An exposed protein surface poses a chemical problem: a binder must displace water from nonpolar side chains while making up for the hydrogen bonds that nearby polar groups lose. Here that surface is a patch of helix, strand and loop on an RNase NYN domain-containing protein from Sulfitobacter, and the binder is a 124-residue nanobody. Nothing was measured at the bench; all structures and effects on binding are a model's predictions.

Target sequence: MKPNLLIDGSNVLFWVGNKPQADIPALVTRALVARRFIPAVYFDNSIFLHMQQDLIDQLATLAHVVIAPAGTPADALLLEASGQGRRQIVSNDRFRAWRTQHPALQAKWLVTGRIEKGGRASFSKKLKPALL

Starting nanobody: QVQLVESGGGLVQAGGSLRLSCAASGRTSGISAMGWFRRAPGKEREFVATINWIRGPTFYTDSVKGRFTISRDHAKNTVSLQMNSLRPEDTAVYYCAALLVLVVNARPEDVDYWGQGTRVTVSA

Predicted complex (target, then binder):
Amino acid sequence: MKPNLLIDGSNVLFWVGNKPQADIPALVTRALVARRFIPAVYFDNSIFLHMQQDLIDQLATLAHVVIAPAGTPADALLLEASGQGRRQIVSNDRFRAWRTQHPALQAKWLVTGRIEKGGRASFSKKLKPALL
Amino acid sequence: QVQLVESGGGLVQAGGSLRLSCAASGRTSGISAMGWFRRAPGKEREFVATINWIRGPTFYTDSVKGRFTISRDHAKNTVSLQMNSLRPEDTAVYYCAALLVLVVNARPEDVDYWGQGTRVTVSA
């Protein structure tokens, strides 16, 4: 099945403690799969500095995992895959540096979130229900 | 713009080994990953393995983990699949694949260039 939600994995990696935490992308992804989404998770090529192979393999059992080529920011792939908002992007990044290249970018395409005390992922009310 | 030529297929008894090879030519500089898919009789193509083109991380479908090893020779622009402990259910046409963007556990629609395929038959 085709993905219907995009996850900014490189951003999500930093949701706890403002430092890379290798287990957080899977935690966030599991929460969204539990809500019936079919996610695609995007990473910069540098992800191999922050996540061991076993954790990337585990994440790939939950979602499509896309790794940007060296020299291509994952943000560029995310914004293209969004299809002008057809698929929302889970990220705490506002993509302000990309507004010239993507002038139609709207805040409603972006779903923010955090990890609550107790370890549960939560998301802004902008997250639309999965329709599959 | 990219041509992929597979070799190394054949007939082998269960428990045996084969090594597949794929040579890439043409405009290969945009390739992020190369890999292998297979199509068993009466089924759709399925992902087998990929490797990051700069000799980085490898990814495998669950049914081949521990038995198959993908490797890359950067100097020759070749990717190889060492297939050990072969089983009859590994019988398929094996296709070399090239991807401009690496997708872990890639699907056929993620592939940008295909080889012609090489047949592998594993007898009981």

Numbering runs sequentially along each chain, without an antibody scheme. Initially, the nanobody's CDR3 pairs backbone to backbone with the target strand at Val65 and Ile67, while CDR2 meets the target's helical residues Phe48, Gln53 and Ile56. Each mutant is made from, and compared with, the parent, meaning the best design so far.

## Val103Met

Val103Met, in CDR3, makes predicted binding much weaker. The valine only grazes target Val65 and Val66, and the mutant cannot be placed reliably. Methionine's greater length or lack of β-branching may disturb the strand pairing.

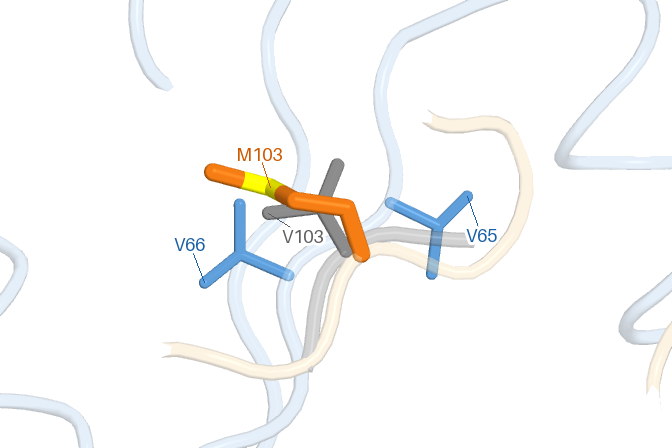
Val103Met beside target Val65 and Val66, with the old side chain gray, the new one orange and target residues blue. Only one of the repeated predictions is pictured each time, with dashes for its possible hydrogen bonds; the discussion ignores those that don't recur across predictions.

## Leu102Val

Predicted binding is weaker with Leu102Val. This CDR3 leucine meets target Ile67 through both backbone hydrogen bonding and packing. The mutant's pose is uncertain, but valine may be too short to cover that isoleucine.

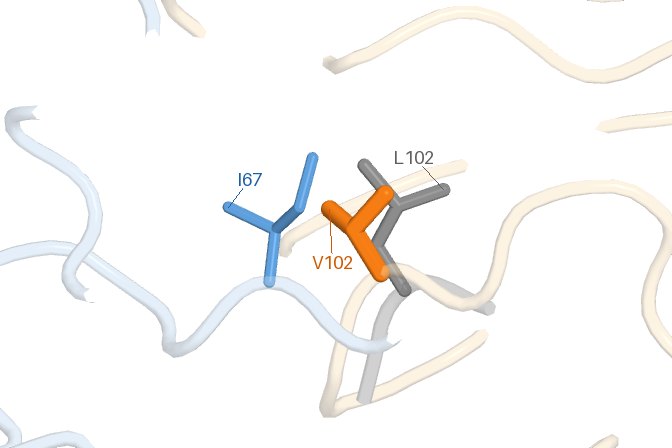
Leu102Val with target Ile67.

## Val101Trp

Val101Trp gives much weaker predicted binding. The CDR3 valine lightly contacts target Val66, Ile67 and Leu77, and no dependable arrangement emerges with tryptophan. The indole probably needs more room than is available.

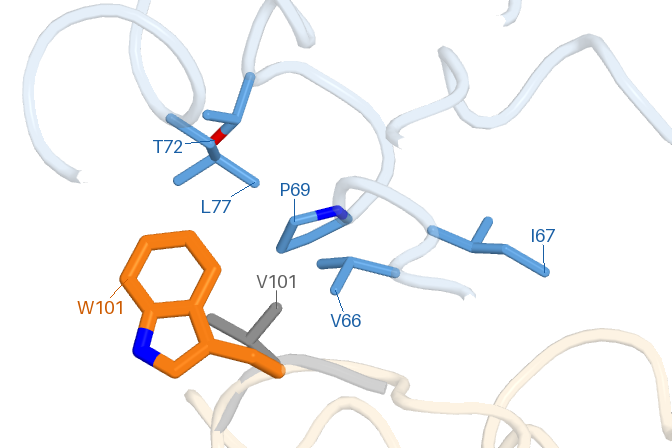
Val101Trp laid onto the parent's pose, near target Val66, Ile67 and Leu77.

## Ser32Ile

With Ser32Ile in CDR1, predicted binding is weaker. Serine just brushes target Pro69, and the mutant's placement is unclear, so the contacts offer no explanation.

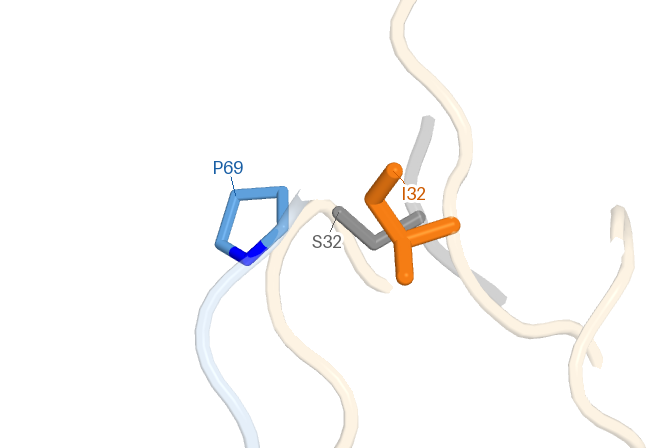
Ser32Ile beside target Pro69.

## Thr58Val

Thr58Val makes predicted binding stronger, and this mutant becomes the parent. A methyl replaces a hydroxyl in CDR2, while the residue's backbone still hydrogen-bonds to target Gln53. Nanobody Phe59 loses its contact with target Phe48. Neither observation accounts for the gain.

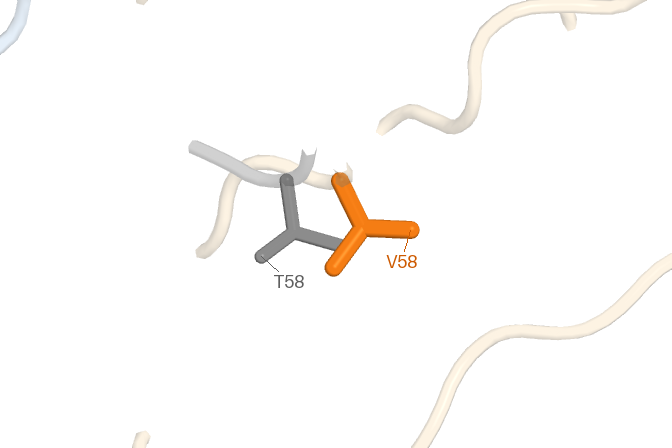
Thr58Val, with no target residue close enough to draw.

## Phe59Pro

Predicted binding is weaker for Phe59Pro. In the parent, this CDR2 ring rests against target Gln53; the mutant has no trustworthy pose. Proline removes the ring and constrains the backbone, and either could matter.

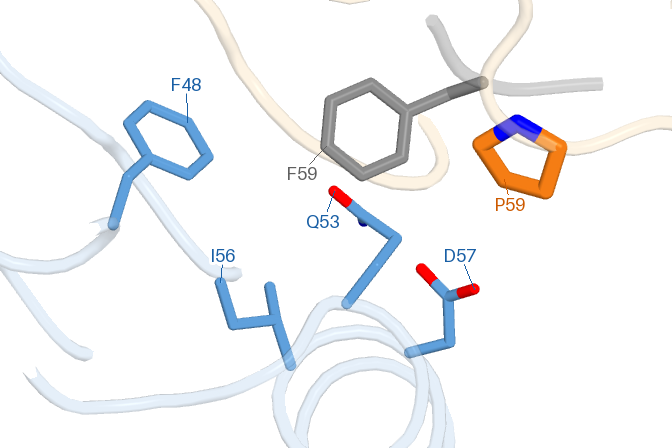
Phe59Pro with target Phe48, Gln53, Ile56 and Asp57.

## Phe59His

Phe59His also gives weaker predicted binding. Histidine lies against target Asp57 instead of Gln53. Nanobody Arg55 replaces Pro57 against target Phe48, and nanobody Val58 loses its backbone hydrogen bond to target Gln53. The smaller, more polar ring seems to seat CDR2 less favorably.

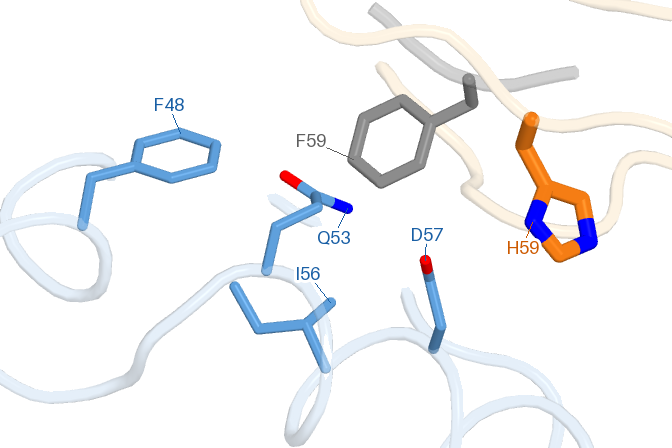
Phe59His with target Phe48, Gln53, Ile56 and Asp57.

## Val58Ile/Val104Ile

Val58Ile/Val104Ile leaves predicted binding much weaker. The parent's Val58 backbone bonds to target Gln53, while its Val104 fits against target Ala60 and Val65 and pairs with the latter's backbone. The mutant cannot be positioned with confidence. Crowding at nanobody position 104 is plausible, but neither change is tested alone.

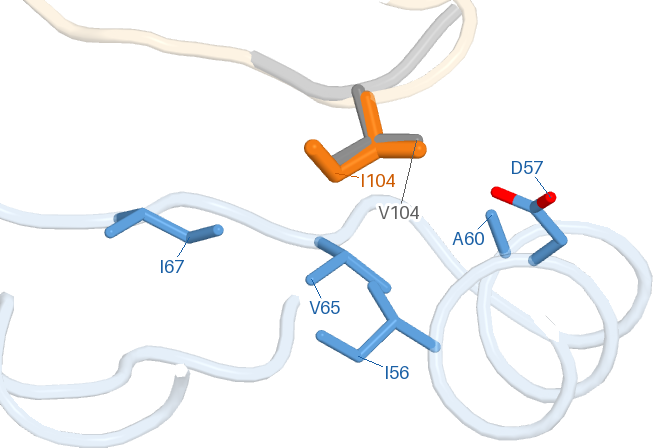
Val104Ile among target Ile56, Asp57, Ala60, Val65 and Ile67.

## Pro57Ser

With Pro57Ser, predicted binding is much stronger, and the change is carried forward. Proline contacts target Phe48 and Gln53; serine stays against Gln53 and hydrogen-bonds to it. Nanobody Arg55, Phe59 and Val103 gain packing with target Phe48, Ala60 and Val66, respectively.

In exchange, target Gln53 loses its hydrogen bond with nanobody Val58 and its contact with Phe59, and nanobody Arg107 no longer hydrogen-bonds to target His64. A hydroxyl and a freer CDR2 backbone may let the whole interface settle into a better fit.

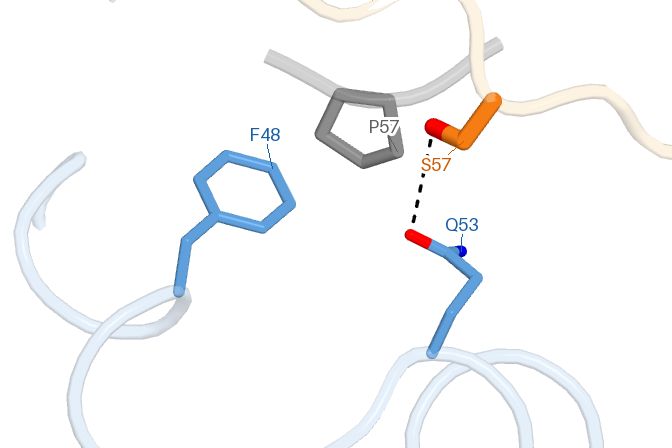
Pro57Ser beside target Phe48 and Gln53.

## Leu102Tyr/Arg107Ile

Predicted binding is stronger for Leu102Tyr/Arg107Ile, which becomes the parent. Tyrosine preserves leucine's backbone pairing and packing with target Ile67. Arginine lies against target Pro3 and His64, whereas isoleucine keeps only His64. A compact nonpolar group may suit that histidine ring, though this mutant alone cannot separate the two CDR3 changes.

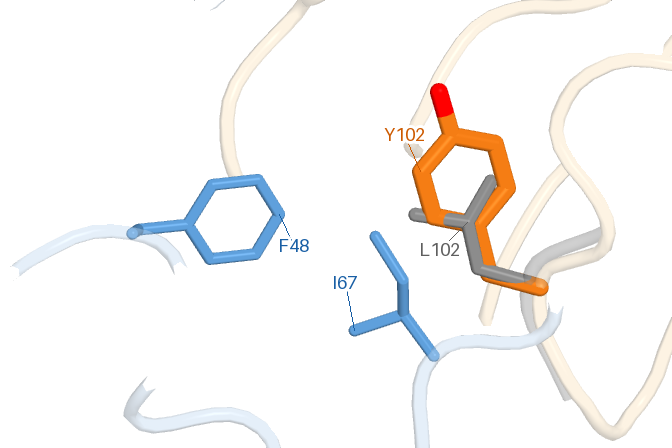
Leu102Tyr with target Phe48 and Ile67.

## Phe59Asn

Phe59Asn results in much weaker predicted binding. The phenylalanine now covers target Asp57 and Ala60, while asparagine scarcely reaches Asp57. Together with the proline and histidine mutants, this suggests that the helix surface favors a large nonpolar partner.

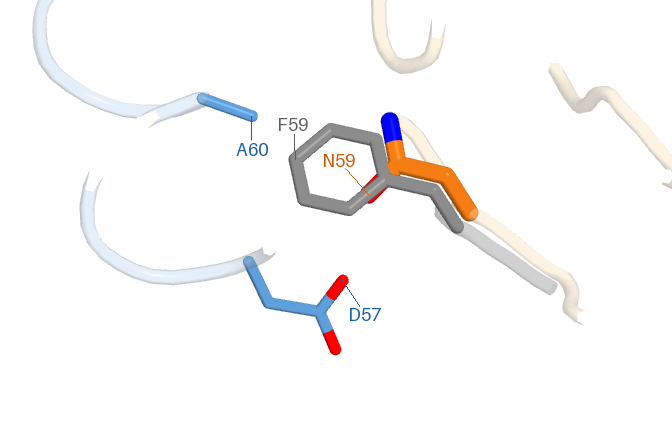
Phe59Asn beside target Asp57 and Ala60.

## Leu100Phe

Leu100Phe leaves predicted binding about the same, so the parent keeps leucine. Both side chains make only glancing contact with target Pro69, consistent with a peripheral CDR3 position.

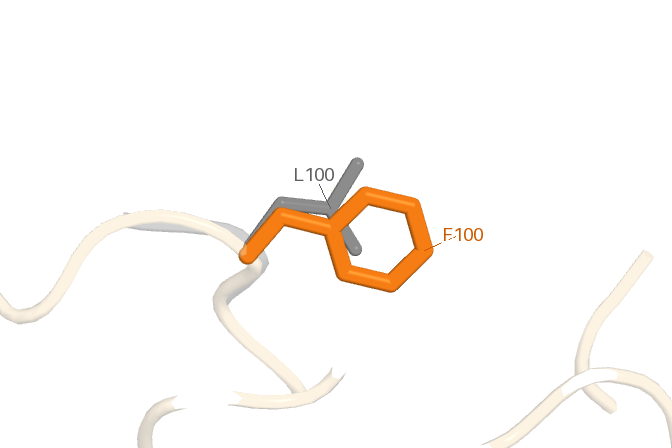
Leu100Phe, with no target residue near enough to show.

## Asn105Leu

Predicted binding becomes much weaker with Asn105Leu. This CDR3 asparagine sits against target Ala60 and hydrogen-bonds to the target backbone at Ala60, Ala63 and Val65. Leucine's side chain cannot form such bonds and merely skims target Ala60 and His64. Nanobody Val103 gains packing and Asp110 a hydrogen bond with target His64, but these apparently cannot replace the polar anchor.

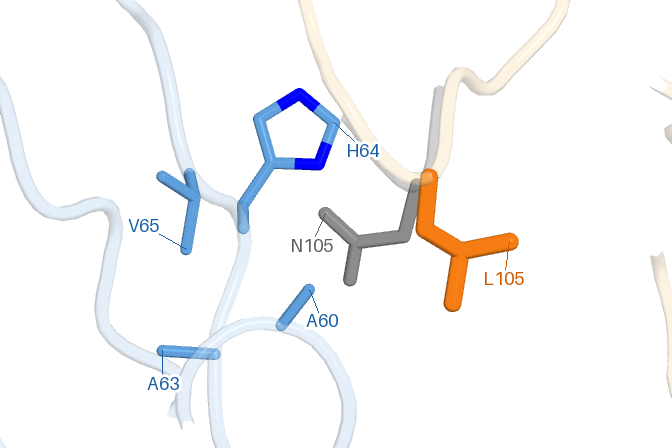
Asn105Leu among target Ala60, Ala63, His64 and Val65.

## Tyr102Leu

The reversion Tyr102Leu leaves predicted binding essentially unchanged, and tyrosine stays in the parent. Pairing and packing with target Ile67 persist, and nanobody Ile107 adds contact with target Lys2. Since tyrosine is dispensable, the earlier double mutant's gain most likely comes from Arg107Ile.

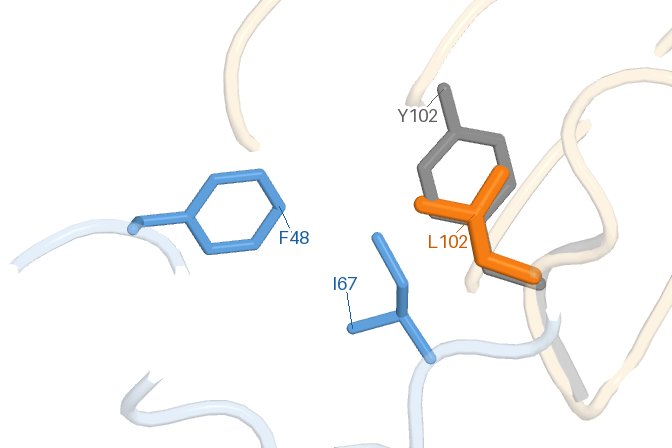
Tyr102Leu with target Phe48 and Ile67.

## Val58Thr/Ile107Gly

For Val58Thr/Ile107Gly, predicted binding is weaker. Valine and threonine alike have marginal contact with target Asp57, while glycine gives up most of isoleucine's contact with target His64. That lost packing may contribute, but the mutant also undoes the favorable Thr58Val, so either change could be responsible.

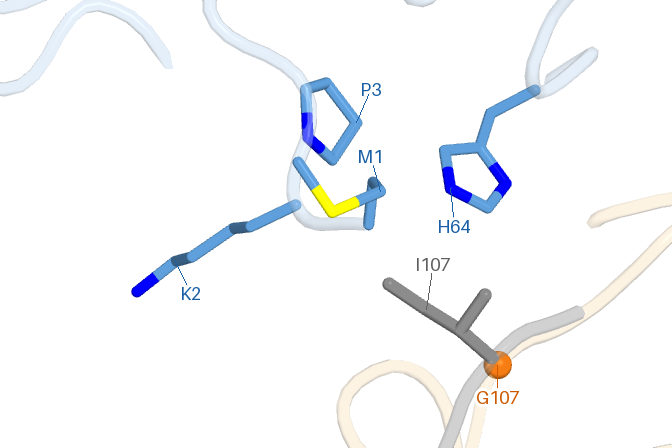
Ile107Gly near target Met1, Lys2, Pro3 and His64.

## Arg55Phe

Arg55Phe, in CDR2, makes predicted binding much weaker. Both side chains lie against target Phe48, and nanobody Val103 gains contact with target His64, so the contacts alone do not explain the loss. Arginine may provide a cation–π interaction that a neutral ring cannot.

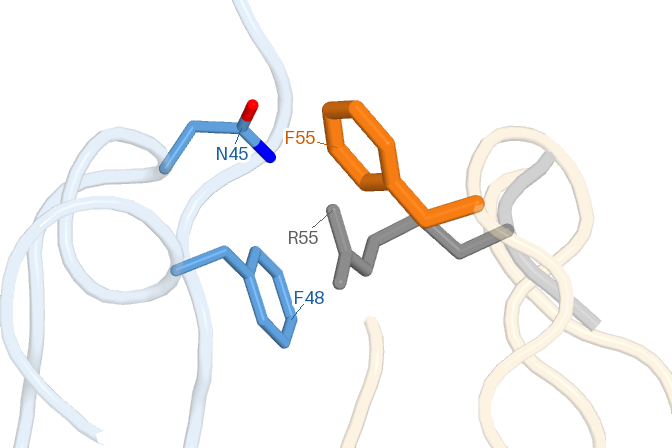
Arg55Phe beside target Asn45 and Phe48.

## The resulting design

The best design overall carries Pro57Ser/Thr58Val/Leu102Tyr/Arg107Ile. Its predicted binding is much stronger than the starting nanobody's, and its interface is modelled with confidence.

Final nanobody: QVQLVESGGGLVQAGGSLRLSCAASGRTSGISAMGWFRRAPGKEREFVATINWIRGSVFYTDSVKGRFTISRDHAKNTVSLQMNSLRPEDTAVYYCAALLVYVVNAIPEDVDYWGQGTRVTVSA

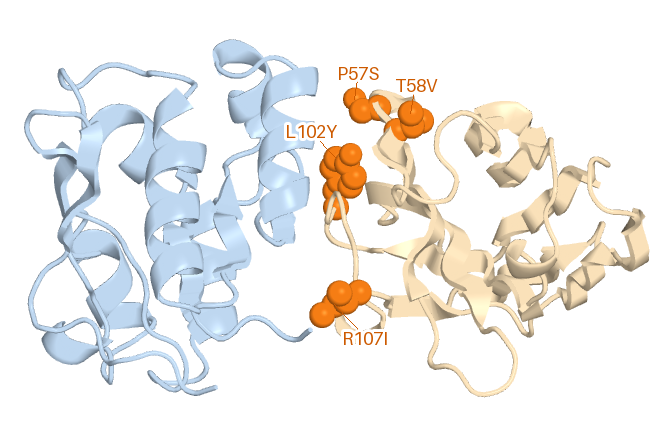
The final complex, with the target pale blue, the nanobody pale orange and side chains that differ from the start as orange spheres.

## What this target wants

The predictions favor a CDR3 whose positions 102 and 104 pair with the target backbone at Ile67 and Val65, with nanobody Asn105 bonding to the backbone alongside. In this loop they favor valines at 101, 103 and 104, leucine or tyrosine at 102, and isoleucine at 107 against target His64. In CDR2 they favor arginine at 55 against target Phe48, a hydrogen-bonding serine at 57 for target Gln53, valine at 58, and a nonpolar ring at 59 over target Asp57 and Ala60.

The same predictions argue against bulkier residues at nanobody positions 101 and 103, and possibly 104, a shorter one at 102, and proline or polar replacements at 59. Added hydrophobicity is no general remedy: replacing the nanobody's Ser32, Arg55 or Asn105 with the nonpolar residues tried makes predicted binding weaker, much weaker for the last two.